Mutating a nanobody against a MoaD/ThiS family protein

The target was a MoaD/ThiS family protein from Rhodospirillales: MASATVKLYASLSDYLPPGTKANAVKVLLPSDEATVEAILAQFNVPMEQCHLVLLNGLFIAPSHRADCTVADGDTVAAWPPVAGG

The binder was a nanobody, which began as: QVQLQESGGGLVQAGGSLRLSCAASGTLAGNHVEGWYRQAPGKERELVASIFVDGETYYADSVKGRFTISRDNAKNTVYLQMNSLKPEDTAVYYCAVEEVDVSDDFRVYEYWGQGTQVTVSS

This is the structural model for those sequences.
Amino acid sequence: MASATVKLYASLSDYLPPGTKANAVKVLLPSDEATVEAILAQFNVPMEQCHLVLLNGLFIAPSHRADCTVADGDTVAAWPPVAGG
Amino acid sequence: QVQLQESGGGLVQAGGSLRLSCAASGTLAGNHVEGWYRQAPGKERELVASIFVDGETYYADSVKGRFTISRDNAKNTVYLQMNSLKPEDTAVYYCAVEEVDVSDDFRVYEYWGQGTQVTVSS
């Protein structure tokens, strides 16, 4: 079973399962064509709240998230728009 | 450290245009996004537009088709061209940068300008 790690930071951590450690959850990949957008959608995160998204530390622009496939062992990290101070 | 300075705000009639500028000093890491936010009286600050490292842009639904974000990398400056302005666009506009340091456990740094007032009269 292929799997990836999803990290959700700041206010996005509210979409993680209760008891999640290190802002990270391992998810099973539903297919070898699973995309960054599809993986994030599993957590019901509003897409406009996924402002900065990295795949294995590399920035993925919003228009590419539906086309960028996630492989076994990949890490997807997402942050919301800054709240300001 | 990055410092941001906005300019270009002012008073304009409905239907008019303004161009905001955000000059940045300092060095940004490779994983960042630059954006414009606004806060109207009595409302929460909201994201208006973003420009990513590869030049891709994002716009809030309320400004799509009217506002255009752009970047001049040589001048280290981000612009917001605001056309067809409406009274509901009246707000303080803030330039901000969100930067992720992958080598520091994905730490996020926020940099904010001091804001520039835009007032749109009917």
């Amino acid at each position: 079973m292929a799997s990836a790690t999803v990290k959700l930071y700041a206010s996005l951590s509210d979409y993680l399962p209760p008891g999640t450690k290190a802002n990270a959850v391992k998810v099973l990949l539903p297919s070898d064509e699973a995309t960054v957008e599809a993986i994030l959608a599993q957590f019901n995160v509003p897409m406009e709240q996924c402002h900065l998204v990295l795949l294995n530390g590399l920035f993925i622009a919003p228009s590419h998230r539906a086309d960028c496939t996630v492989a076994d062992g990949d890490t997807v990290a997402a942050w919301p728009p800054v709240a300001g101070g | 450290q990055v410092q941001l300075q906005e300019s270009g705000g002012g008073l304009v009639q409905a239907g008019g245009s303004l161009r905001l500028s955000c000059a940045a000093s300092g060095t940004l890491a490779g994983n960042h996004v630059e954006g414009w936010y606004r806060q109207a009286p009595g409302k929460e600050r909201e994201l208006v537009a973003s420009i990513f490292v590869d030049g891709e842009t994002y716009y809030a639904d309320s400004v799509k088709g009217r506002f255009t974000i752009s970047r001049d990398n040589a001048k280290n400056t981000v612009y917001l061209q605001m056309n067809s302005l409406k009274p509901e666009d009246t707000a303080v506009y803030y330039c901000a940068v969100e930067e992720v340091d992958v080598s520091d456990d994905f730490r996020v740094y926020e940099y904010w300008g001091q804001g520039t007032q835009v007032t749109v009269s009917s």

The site was a largely hydrophobic patch around target strand residues H51, L52, L54 and W79, flanked by the stretch from G57 to S63 and by a tail carrying P81 and V82. The nanobody laid CDR1 and CDR3 over the strands, CDR2 against H51 and the flanking stretch, and framework residues against the tail. Numbering ran sequentially along each chain, without an antibody scheme. All structures and binding effects here came from computation, not experiment. Each design was built on, and compared with, the parent sequence, meaning the best one so far.

The first design combined N31W, S50H, E56Y and E98Y, and it ranked lower. In the parent sequence, binder N31 hydrogen-bonded to the backbone of target G57, binder S50 and E98 to target H51, and binder E56 to target S63. With rings in their place, the nanobody had no reliable modelled position. Lost hydrogen bonds or crowding could have been responsible.

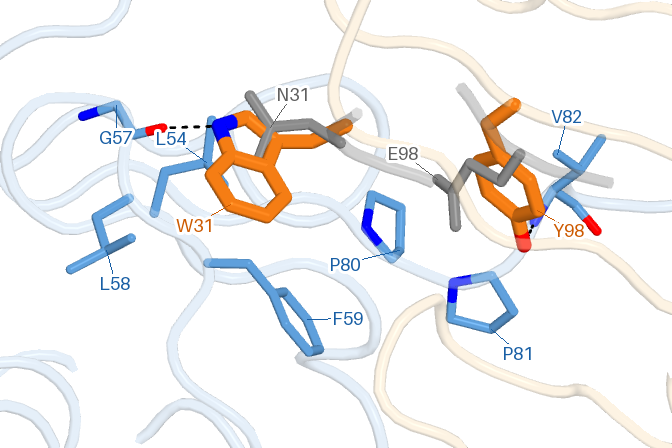
E98Y and N31W near target L54, G57 and V82, with old side chains in gray, new ones in orange and target residues in blue. Each close-up shows one of several predicted models, with close polar atoms joined by dashes; the text goes by what most predictions agree on, which may be fewer bonds.

F52Q with V100W made a poorer predicted binder. Binder F52 had rested against target H51, F59 and P62, while binder V100 sat among target L52, L54 and W79. No trustworthy complex emerged. Tryptophan may have been too large for the valine's space, but its effect could not be separated from the loss of the phenylalanine.

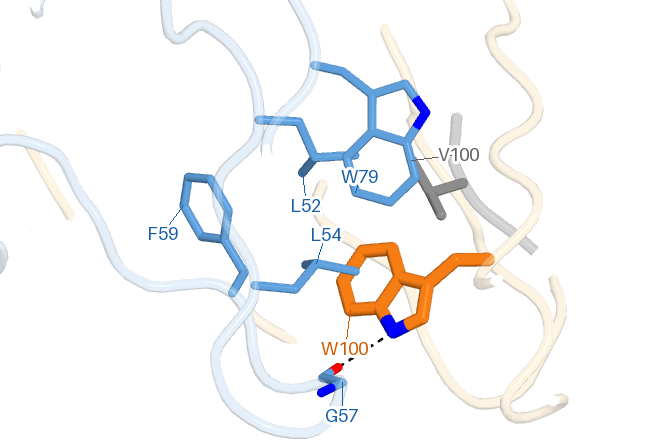
V100W beside target L52, L54 and W79.

With V33I and E110D, the modelled interaction got weaker. Binder V33 had touched target H51, and binder E110 had lain against target V82. One mutation added a single carbon and the other removed one, yet the binding mode became uncertain. The contacts did not reveal why.

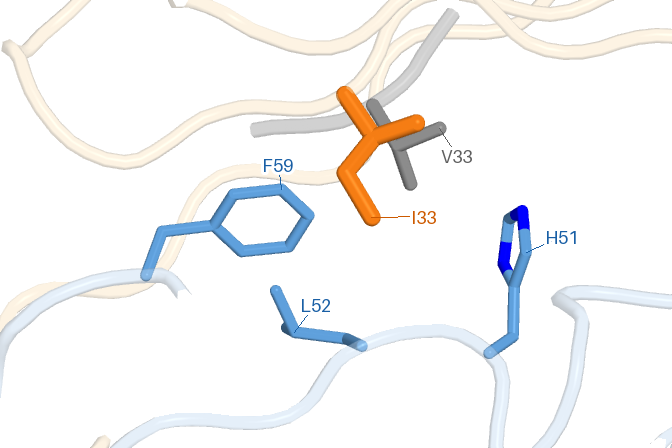
V33I beside target H51, L52 and F59.

F52Q alone was predicted to bind more weakly. A flexible, polar amide replaced the ring that had met target H51, F59 and P62, and the nanobody could no longer be placed with confidence. This suggested that the target's cluster of rings needed a broad, flat partner.

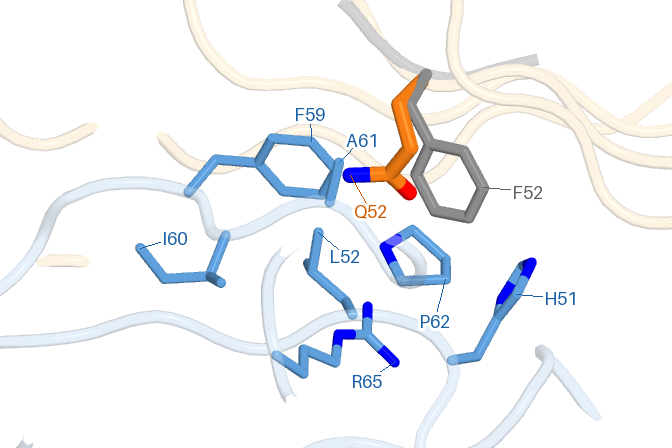
F52Q laid onto the parent sequence's pose, among target H51, F59 and P62.

S50A, E56Y, Y58D and F106H together brought a predicted loss. They removed the groups that hydrogen-bonded to target H51 and S63, put an acid near target E48, and set a smaller, more polar ring where binder F106 had covered target L54 and W79. Any of these could have hurt, and there was no dependable structure to decide among them.

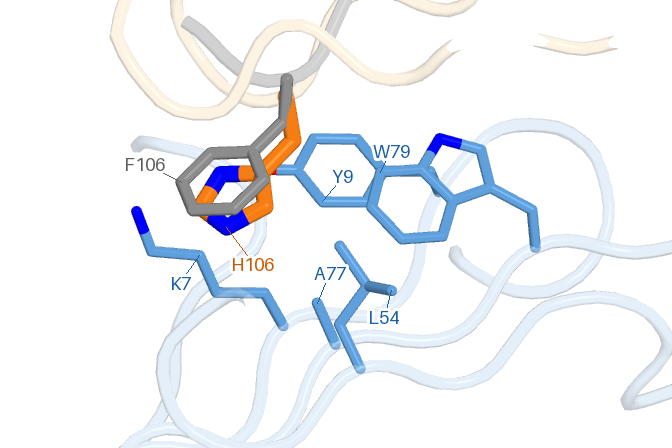
F106H near target Y9, L54 and W79.

N31Q left predicted binding about the same. The binder's asparagine had touched target L54 and hydrogen-bonded to the G57 backbone. The longer glutamine kept L54, also reached target L58 and F59, and bonded to the F59 backbone instead. Elsewhere, binder D105 gained a salt bridge to target K7. The added contacts brought no clear advantage, and the mutation was not kept.

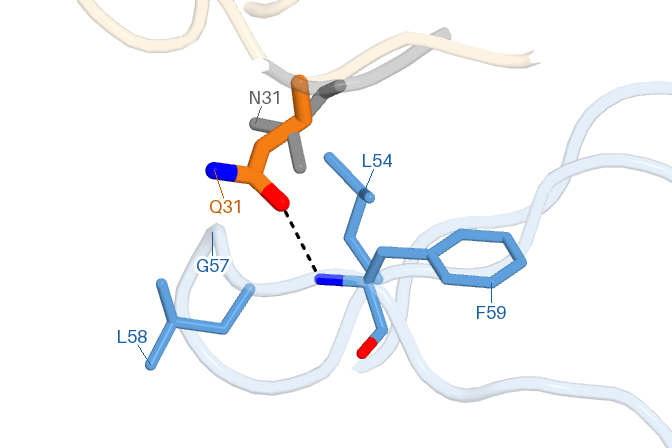
N31Q beside target L54, G57, L58 and F59.

F52Y with E56Y also ranked about level with the parent sequence. Binder Y52 stayed against target F59 and P62 and hydrogen-bonded to the backbone and side chain of target H51, while binder S50 lost its own bond to that histidine. Binder Y56 touched target P62 and S63 but lacked the glutamate's hydrogen bonds. Gains and losses may have cancelled, and the pair was set aside.

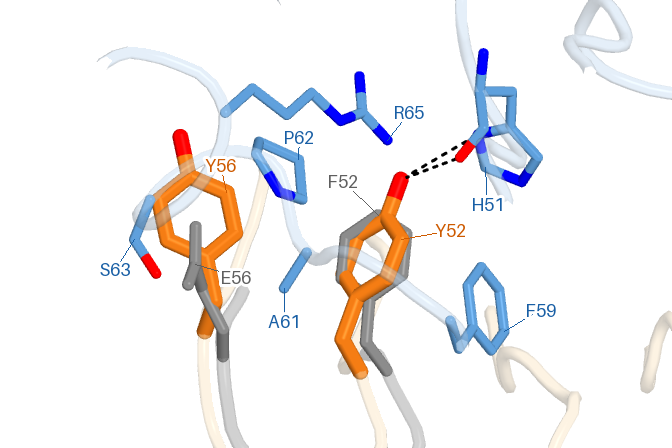
F52Y and E56Y near target H51, P62 and S63.

F52L produced a poorer predicted binder, with no convincing bound arrangement. Leucine was hydrophobic, like the phenylalanine that had lain against target H51, F59 and P62, but smaller and not flat. Taken with the glutamine result, this pointed to a need for aromatic shape beyond greasiness alone.

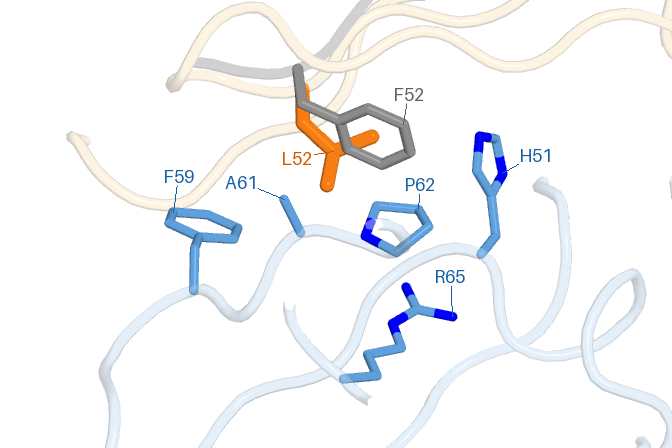
F52L beside target H51, F59 and P62.

The design carrying E56V, E98V, V102E and E110T ranked lower. Valine side chains could not reproduce the glutamates' hydrogen bonds to target S63 and H51. A charge also arrived beside target G57, and the side chain facing target V82 was shortened. The resulting complex was too uncertain to show which change mattered.

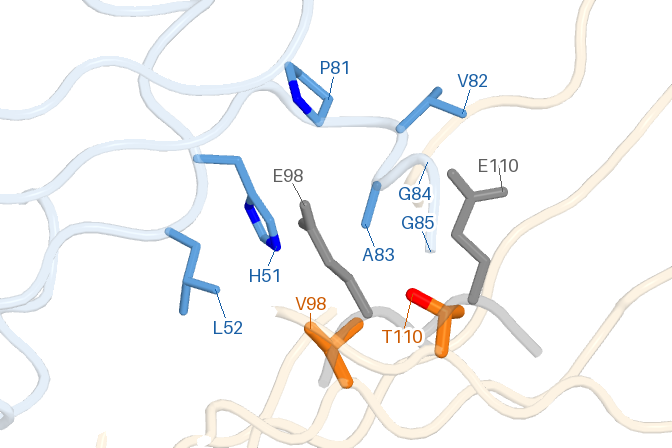
E98V and E110T near target H51, L52 and V82.

F52G, A96G, V102T and V108G weakened the modelled interaction. The glycines stripped away the ring against target F59, a slight touch on target V82 and a contact with target W79, while threonine added polarity near target G57. No settled binding mode remained. Losing the ring was a plausible cause, though extra loop flexibility may have contributed.

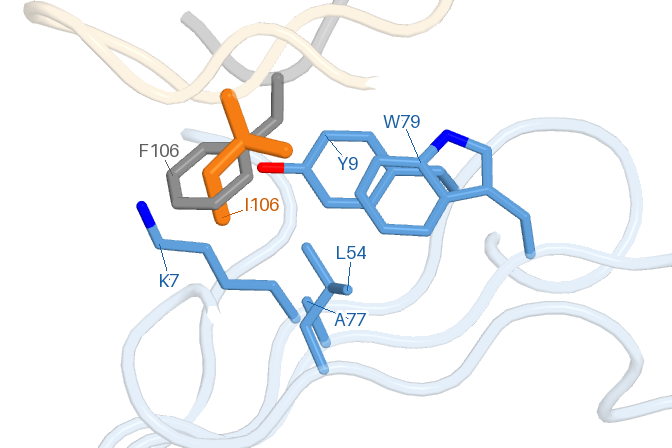
F106I near target L54 and W79.

Correction of order: F106I came before that glycine-rich design, on the same parent sequence, and made no appreciable difference to predicted binding. Isoleucine covered target L54 and W79 as phenylalanine had, so these contacts did not seem to require a ring. Binder V108 gained contact with target L52, but binder N31 lost target L54, and binder V33 and S50 lost a contact and a hydrogen bond, respectively, with target H51. Neither design was kept.

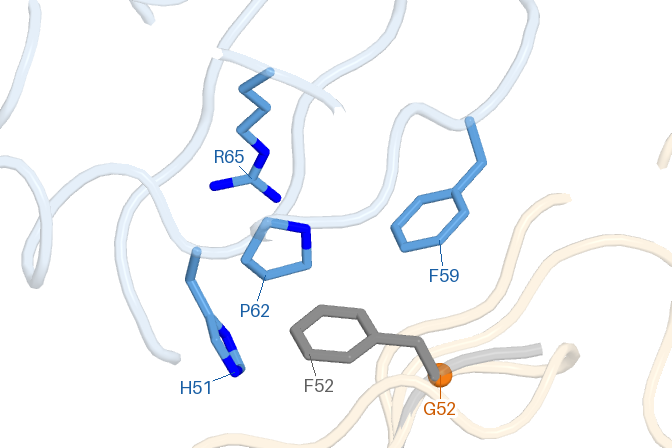
F52G laid onto the parent sequence's pose, near target H51, F59 and P62.

F52E with E56H was predicted to bind more weakly. A charged side chain replaced the ring against target H51, F59 and P62, and histidine replaced the glutamate bonded to target S63. The nanobody's placement was again unreliable, consistent with the other non-aromatic replacements at binder position 52, although E56H could have shared the blame.

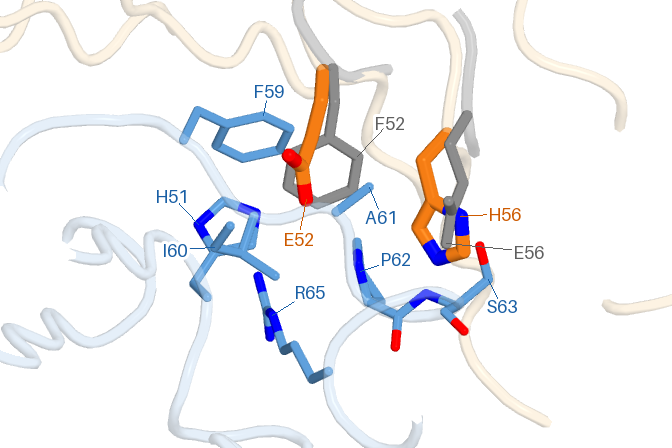
F52E and E56H laid onto the parent sequence's pose, near target F59, P62 and S63.

V53P with F106Y gave a large predicted gain. Binder P53 kept the valine's contact with target F59 and may have stiffened CDR2. Binder Y106 held on to target L54 and W79 and extended across the strands to K7, Y9 and A77, where a ring with a polar tip plausibly suited the mixed surface. Binder N31 and V33 shifted onto target F59, and binder Y37 lost its hydrogen bond to the target V82 backbone. Neither mutation was tried alone, and both entered the parent sequence.

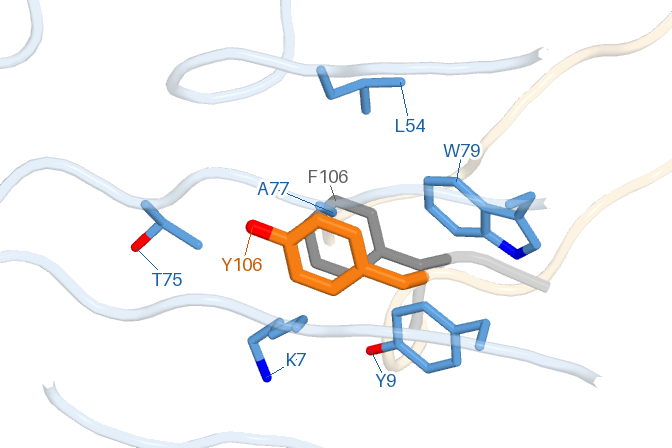
F106Y among target K7, Y9, L54, A77 and W79.

On that background, G30I, F52Y, D54N and E98L made a better predicted binder. Binder I30 reached target L58, where glycine had made no steady contact. Binder Y52 kept target P62, let go of A61 and hydrogen-bonded to the H51 backbone. Binder N54 exchanged the aspartate's bond to target H64 for contact with F59. Binder L98 gave up the glutamate's bond to target H51 and nestled against L52 and V82, natural partners for a leucine. Binder N31 also gained a hydrogen bond to the target F59 backbone. The credit belonged to the group, and all four mutations were carried forward.

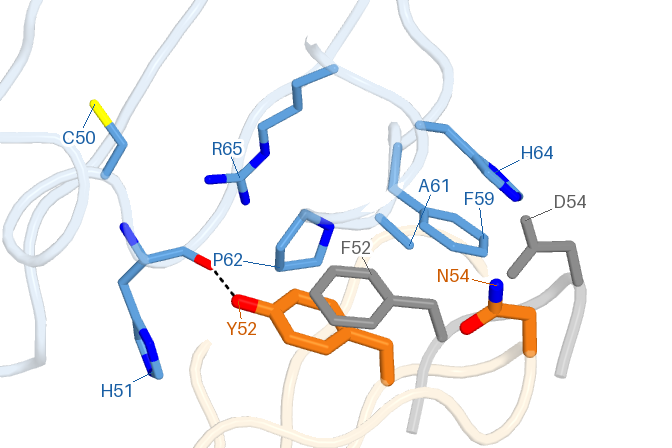
F52Y and D54N near target H51, F59, P62 and H64.

N31V ranked far lower than this new parent sequence. The binder's asparagine had touched target L54 and hydrogen-bonded to the backbones of G57 and F59. Valine touched target L52 and L54 but made neither bond, and binder Y37 lost a hydrogen bond to target H51. Hydrophobic contact apparently could not replace a polar partner for that stretch of backbone.

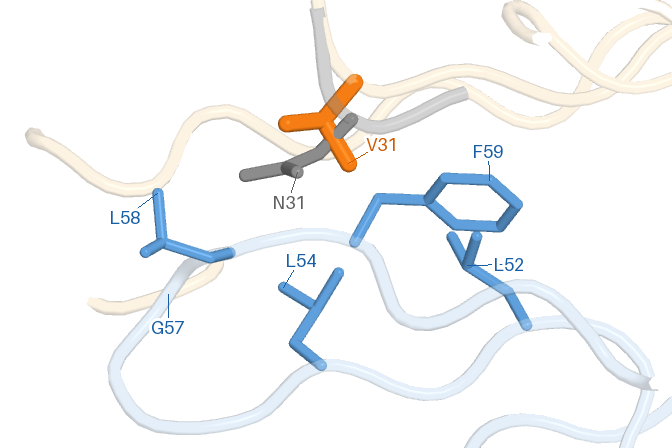
N31V beside target L52, L54, G57 and F59.

N31Y caused a large predicted loss too, and left no credible pose. Tyrosine carried a hydroxyl, but its bulky ring probably could not fit where the asparagine had met target G57 and F59. Only glutamine, another amide, had been tolerated here, and that was on the starting sequence.

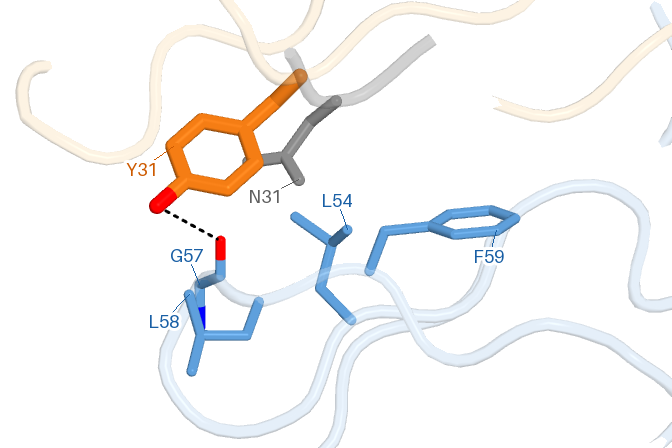
N31Y beside target L54, G57 and F59.

With V108A, the nanobody was predicted to bind more tightly. Binder V108 had leaned on target W79, whereas alanine only grazed it, so the contacts did not explain the gain. A smaller side chain may have eased crowding or suited the shape of CDR3. The mutation was kept.

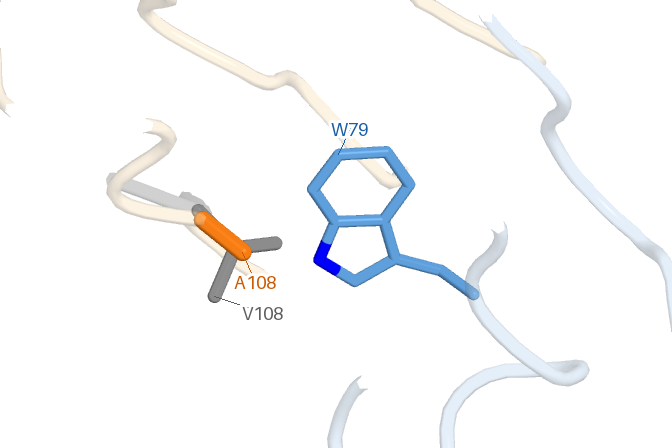
V108A beside target W79.

That design was the best overall, carrying G30I, F52Y, V53P, D54N, E98L, F106Y and V108A. It ranked far higher than the start, and its interface was predicted with confidence.

Its sequence was: QVQLQESGGGLVQAGGSLRLSCAASGTLAINHVEGWYRQAPGKERELVASIYPNGETYYADSVKGRFTISRDNAKNTVYLQMNSLKPEDTAVYYCAVLEVDVSDDYRAYEYWGQGTQVTVSS

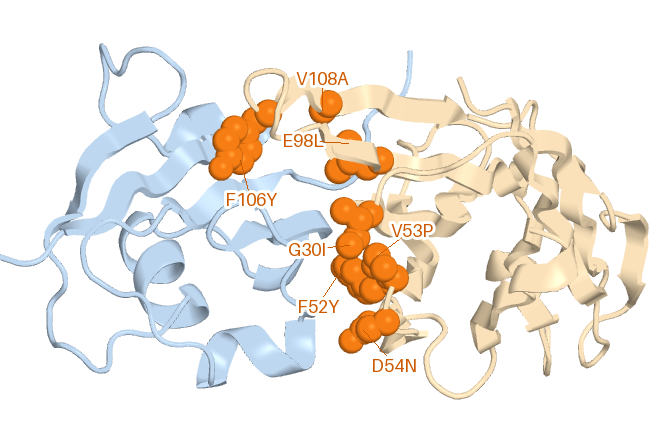
The whole final complex, with the target in pale blue, the binder in pale orange and side chains that differ from the start as orange spheres.

Taken together, the predictions favored a hydrophobic centre edged with well-placed hydrogen bonds. Binder L98 and V100 covered the patch formed by target L52, L54, W79 and V82, and binder Y106 extended that cover toward target K7 and Y9. Binder I30, P53 and N54 met target L58 and F59, while framework Y37, L47 and W112 held the target's tail and binder E56 hydrogen-bonded to target S63. Support for most of these came from grouped mutations or contacts alone.

The clearest predicted preferences on the binder were an amide at position 31 facing the target backbone, an aromatic ring at 52 beside target H51 and P62, and alanine over valine at 108. The predictions argued against valine or bulky rings at 31, against non-aromatic residues at 52, and against assuming that more contact always meant a better design.